Biochemist: The target is a helix-turn-helix transcriptional regulator from Bacilli, possibly just one domain of it: MNKIAGYRKMLGKSQKQIATNFNISEQAYRNKEKGRTEFKKGEMQIFKNLLVNQGFTNITIDDIFFDHQPTQTDSLEKEVN

The starting minibinder has 72 residues: PSPVENMIAQLERHAAESPVMRPEIERQIEVLREAARDGFSELALEQGAQMVLRRVEAEARVERERAERAAQ

Where do they meet?

Structural biologist: All structures and outcomes here are predictions from modeled complexes, not measurements. The binder's Phe40, in a loop, lies against Lys3, Gly6, Tyr7 and Met10 on the target's first helix. Its Val31 meets target Lys9 and Met10, and its Asp38 hydrogen-bonds to the target's Met1 backbone. From the binder's third helix, Ala44, Gln47 and Met51 cover target Tyr7, Met10, Leu11, Gln54 and Phe56.

Biochemist: What does the first round, R55L, do?

Structural biologist: It gives a poorer predicted binder. Binder Arg55 only grazes target Met10, Leu11 and Gly12, yet with leucine the binder cannot be placed reliably. Arginine's reach or polar tip may matter at this edge.

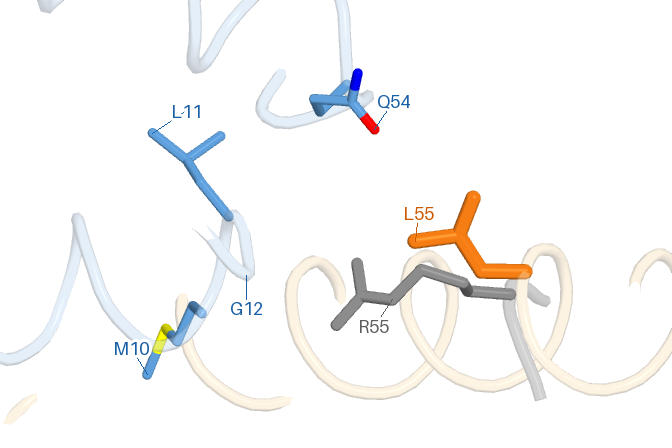
R55L near target Met10, Leu11, Gly12 and Gln54, with the old side chain gray, the new one orange and target residues blue. Dashes in these pictures mark polar contacts in a single prediction; a bond that most other predictions lack is treated as absent in the text.

Biochemist: And L32D with E34M?

Structural biologist: A large predicted loss. In the binder's second helix, Leu32 brushes target Met10 and Glu34 brushes Met1 and Lys9; afterward the binding mode is uncertain. A charge beside greasy Met10 could be costly, but the mutations are not separated.

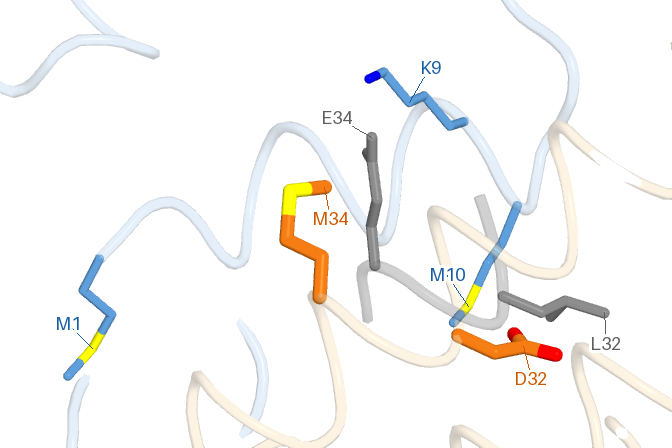
L32D and E34M with target Met1, Lys9 and Met10.

Biochemist: M51T plus R55M?

Structural biologist: The calculation disfavors the pair, and no dependable arrangement emerges. Threonine is shorter and more polar than binder Met51, which rests on target Met10, Leu11, Gln54 and Phe56. Arg55 also goes, so either could be responsible.

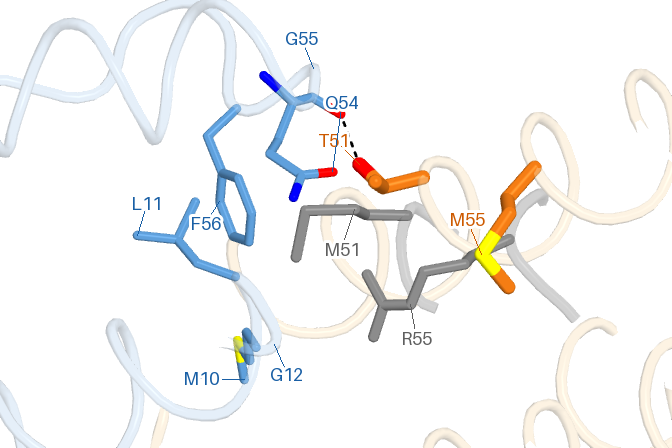
M51T and R55M with target Met10, Leu11, Gln54 and Phe56.

Biochemist: What about F40L?

Structural biologist: It is expected to hurt. Leucine keeps target Lys3 and Tyr7 but loses Gly6 and Met10, although binder Glu34 gains a salt bridge to Lys9. Glycine leaves an open spot on a helix, which a broad ring probably covers better.

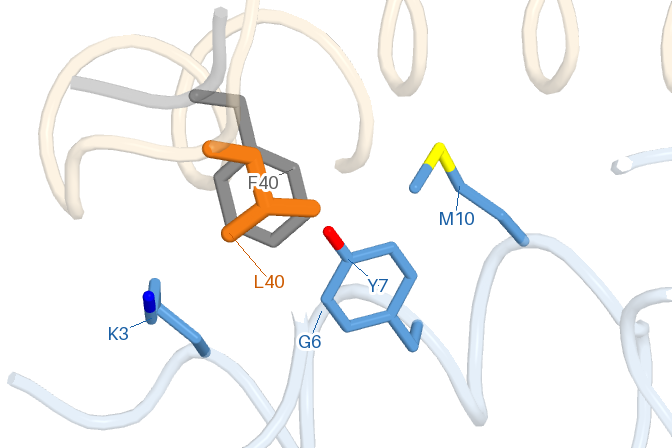
F40L with target Lys3, Gly6, Tyr7 and Met10.

Biochemist: D38V, in the same loop?

Structural biologist: The prediction hardly moves. Valine gives up the hydrogen bond to the target's Met1 backbone and scarcely reaches that residue, suggesting the bond contributes little.

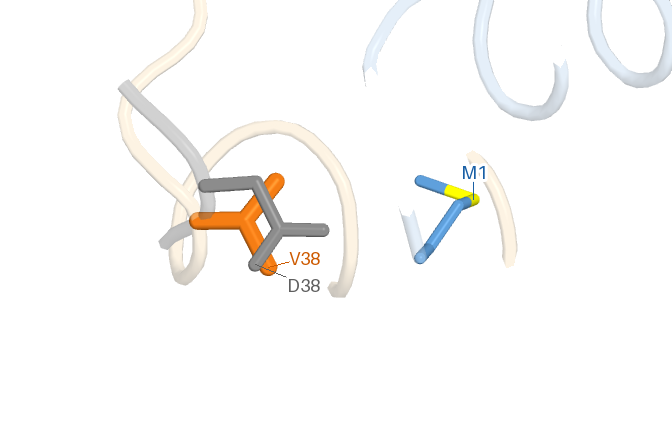
D38V beside target Met1.

Biochemist: M51G together with R55A?

Structural biologist: That is computed to be strongly unfavorable, with no trustworthy placement. It strips away the binder side chains facing target Met10, Leu11 and Phe56, and glycine may also loosen the helix.

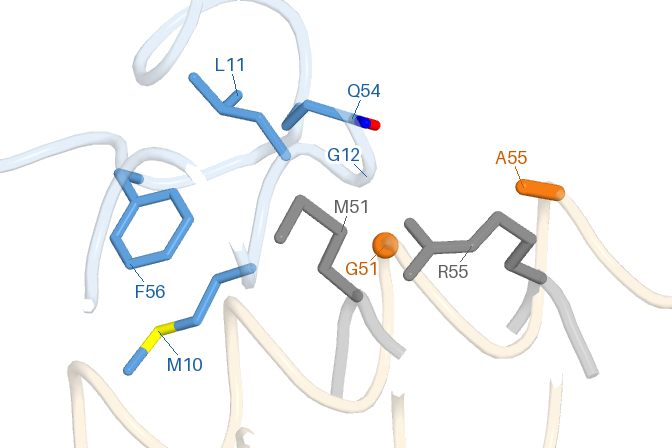
M51G and R55A with target Met10, Leu11, Gly12, Gln54 and Phe56.

Biochemist: How do L32I and R55T fare?

Structural biologist: They bring a predicted loss. Both originals touch the target lightly, neither replacement holds a lasting contact, and binder Met51 loses target Met10 and Leu11. These peripheral residues may support the packing between them.

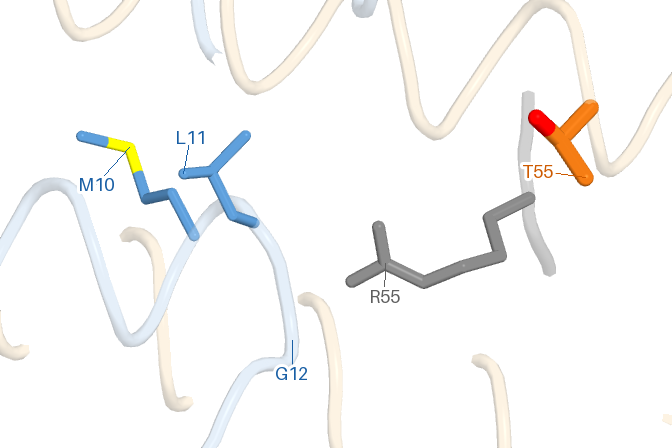
R55T with target Met10, Leu11 and Gly12.

Biochemist: V31D and L45D?

Structural biologist: A poorer predicted binder, whose position is uncertain. Binder Val31 lies against target Lys9 and Met10, and Leu45 skims Met10. Aspartate might pair with lysine, but two carboxylates around methionine plausibly cost more.

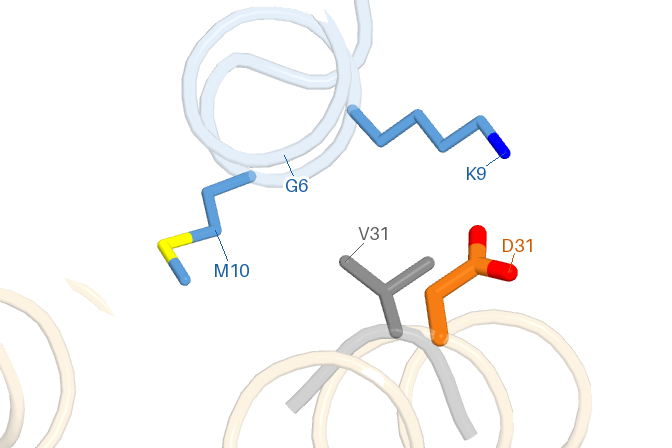
V31D, laid onto the earlier design's pose, with target Gly6, Lys9 and Met10.

Biochemist: G39W with F40D?

Structural biologist: Essentially no predicted change, so the starting design remains the running best. Asp40 leaves the interface, while Trp39, replacing a glycine that just reaches target Lys3, takes over Lys3, Gly6, Tyr7 and Met10 and hydrogen-bonds to the Met1 backbone. Binder Gln28 also bonds to the Lys9 backbone, and Val52 meets Met10. Apparently either loop position can supply the aromatic ring.

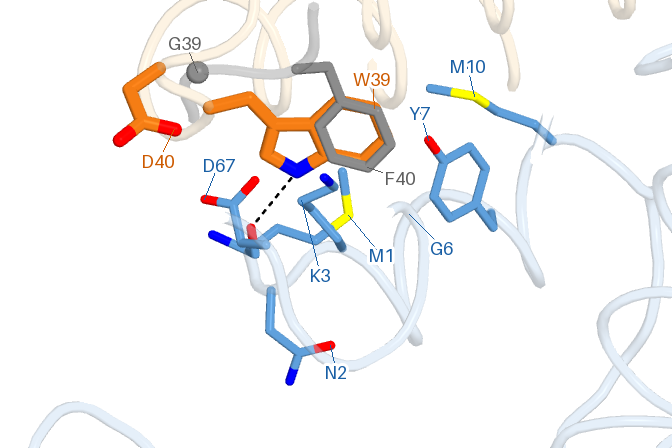
G39W and F40D with target Met1, Lys3, Gly6, Tyr7 and Met10.

Biochemist: And E34W?

Structural biologist: The calculation disfavors it. Tryptophan settles against target Met1 but gives up glutamate's light contact with Lys9. Covering a probably mobile chain end may not repay losing an acid near lysine.

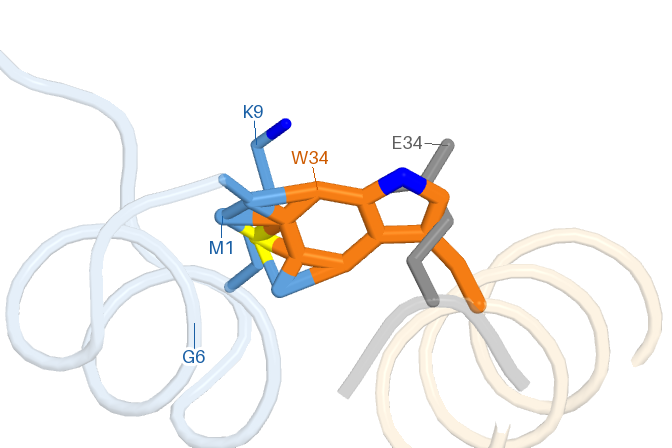
E34W with target Met1, Gly6 and Lys9.

Biochemist: M51V on its own?

Structural biologist: A predicted gain, and it becomes the running best. Valine keeps target Gln54 and Phe56 while releasing Met10 and Leu11, which binder Val52 and Arg55 respectively pick up. A compact hydrophobic residue seems to let its neighbors settle in. The earlier threonine and glycine lack valine's greasy bulk, and both came without Arg55.

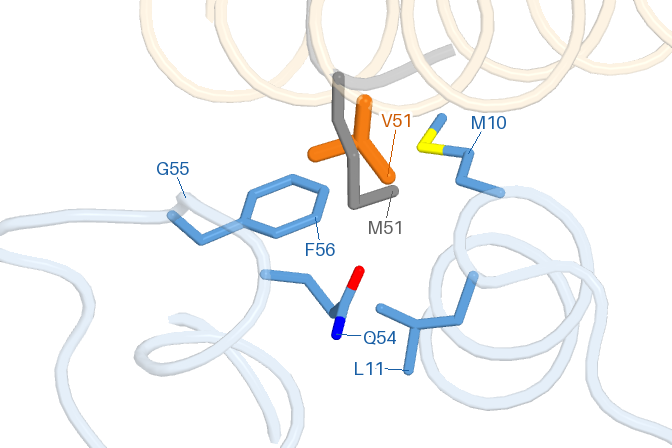
M51V with target Met10, Leu11, Gln54 and Phe56.

Biochemist: From there, Q28F and F40I?

Structural biologist: Together they are expected to hurt. Phe28 leans on target Met10, which glutamine only brushes, and Ile40 retains the ring's partners. However, binder Leu32 and Val52 lose Met10, and Asp38 loses its Met1 bond. Phe28 may crowd its neighbors, or isoleucine may fit less well.

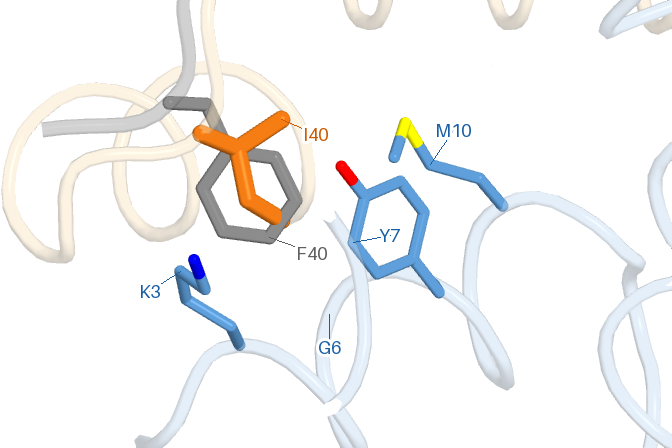
F40I with target Lys3, Gly6, Tyr7 and Met10.

Biochemist: D38N with A44R?

Structural biologist: This is a better predicted binder, and both mutations join the running best. Where alanine meets only target Tyr7, Arg44 lies along Tyr7 and Ile59, hydrogen-bonds to the Thr57 backbone and forms a salt bridge with Asp63. Asn38 loses the Met1 bond, just grazing Met1 and Lys3. Arginine's long stem and charged tip look the likelier cause, though neither mutation appears alone.

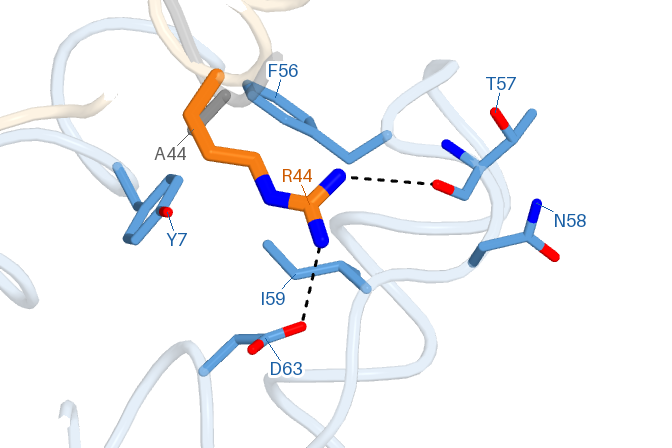
A44R with target Tyr7, Thr57, Ile59 and Asp63.

Biochemist: N38V and R55F?

Structural biologist: The predicted loss is large. Val38 remains marginal at target Met1. In the running best, binder Arg55 bonds to the Met10 backbone and rests on Leu11; phenylalanine does neither. The binder shifts, Arg44 and Gln47 lose their bonds to target Thr57, and Val52 loses Met10. Since Val38 is tolerated in the starting design, I suspect the missing arginine.

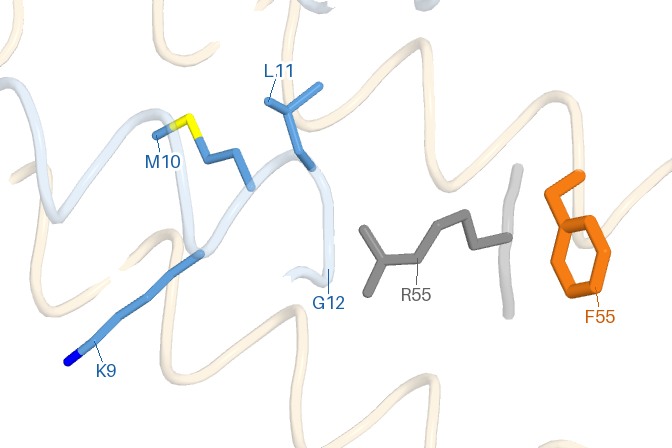
R55F with target Lys9, Met10, Leu11 and Gly12.

Biochemist: What about N38K?

Structural biologist: The calculation is about indifferent, and asparagine stays. Lysine trades faint contacts with target Met1 and Lys3 for packing on Asn2, again suggesting a permissive position.

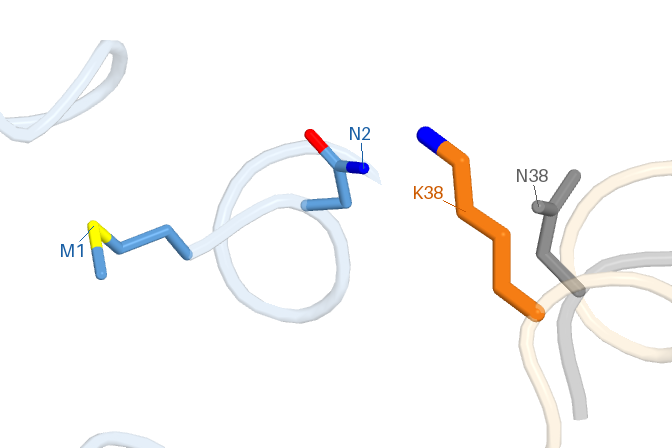
N38K with target Met1 and Asn2.

Biochemist: M21L and E59D?

Structural biologist: They are computed to be favorable, and both are kept. Neither binder position, in the second and third helices, touches the target consistently before or after. Binder Glu34 gains packing on target Met1, and Arg55 swaps packing on Leu11 for a bond to its backbone. The contacts do not really explain the gain.

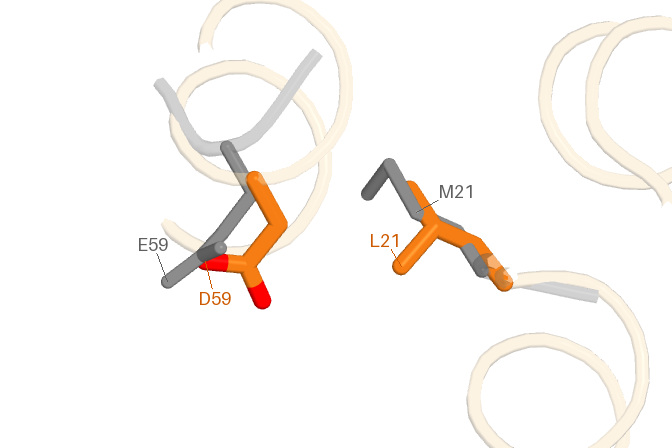
M21L and E59D, with no target residue close enough to draw.

Biochemist: Which design comes out best overall?

Structural biologist: That one, carrying M21L, D38N, A44R, M51V and E59D. It is a far better predicted binder than the start, with a confidently modeled interface: PSPVENMIAQLERHAAESPVLRPEIERQIEVLREAARNGFSELRLEQGAQVVLRRVEADARVERERAERAAQ

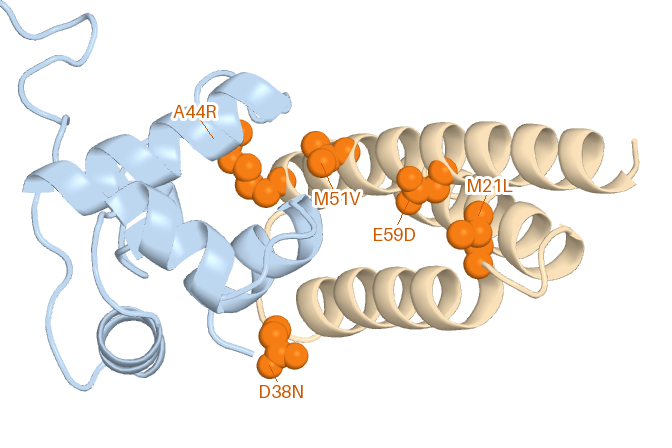
The final complex, with the target pale blue, the binder pale orange and side chains differing from the start as orange spheres.

Biochemist: So what does this target want from a binder?

Structural biologist: The predictions favor an aromatic ring, here binder Phe40, over target Lys3, Gly6, Tyr7 and Met10. They favor hydrophobic Val31, Leu32 and Val52 around target Lys9 and Met10, and compact Val51 against Gln54 and Phe56.

Polar groups border that core. Binder Arg44 reaches target Asp63 and the Thr57 and Asn58 backbone, Gln47 bonds to Thr57, and Arg54 to Gln54. Arg55 bonds to the backbone of target Met10 and Leu11, where the helix ends and free carbonyls should suit arginine.

Binder position 38 tolerates varied side chains. The predictions argue against tryptophan at 34, losing the loop's aromatic ring and, less directly, acids crowding target Met10. Every variant lacking Arg55 is disfavored too, although only leucine is examined alone.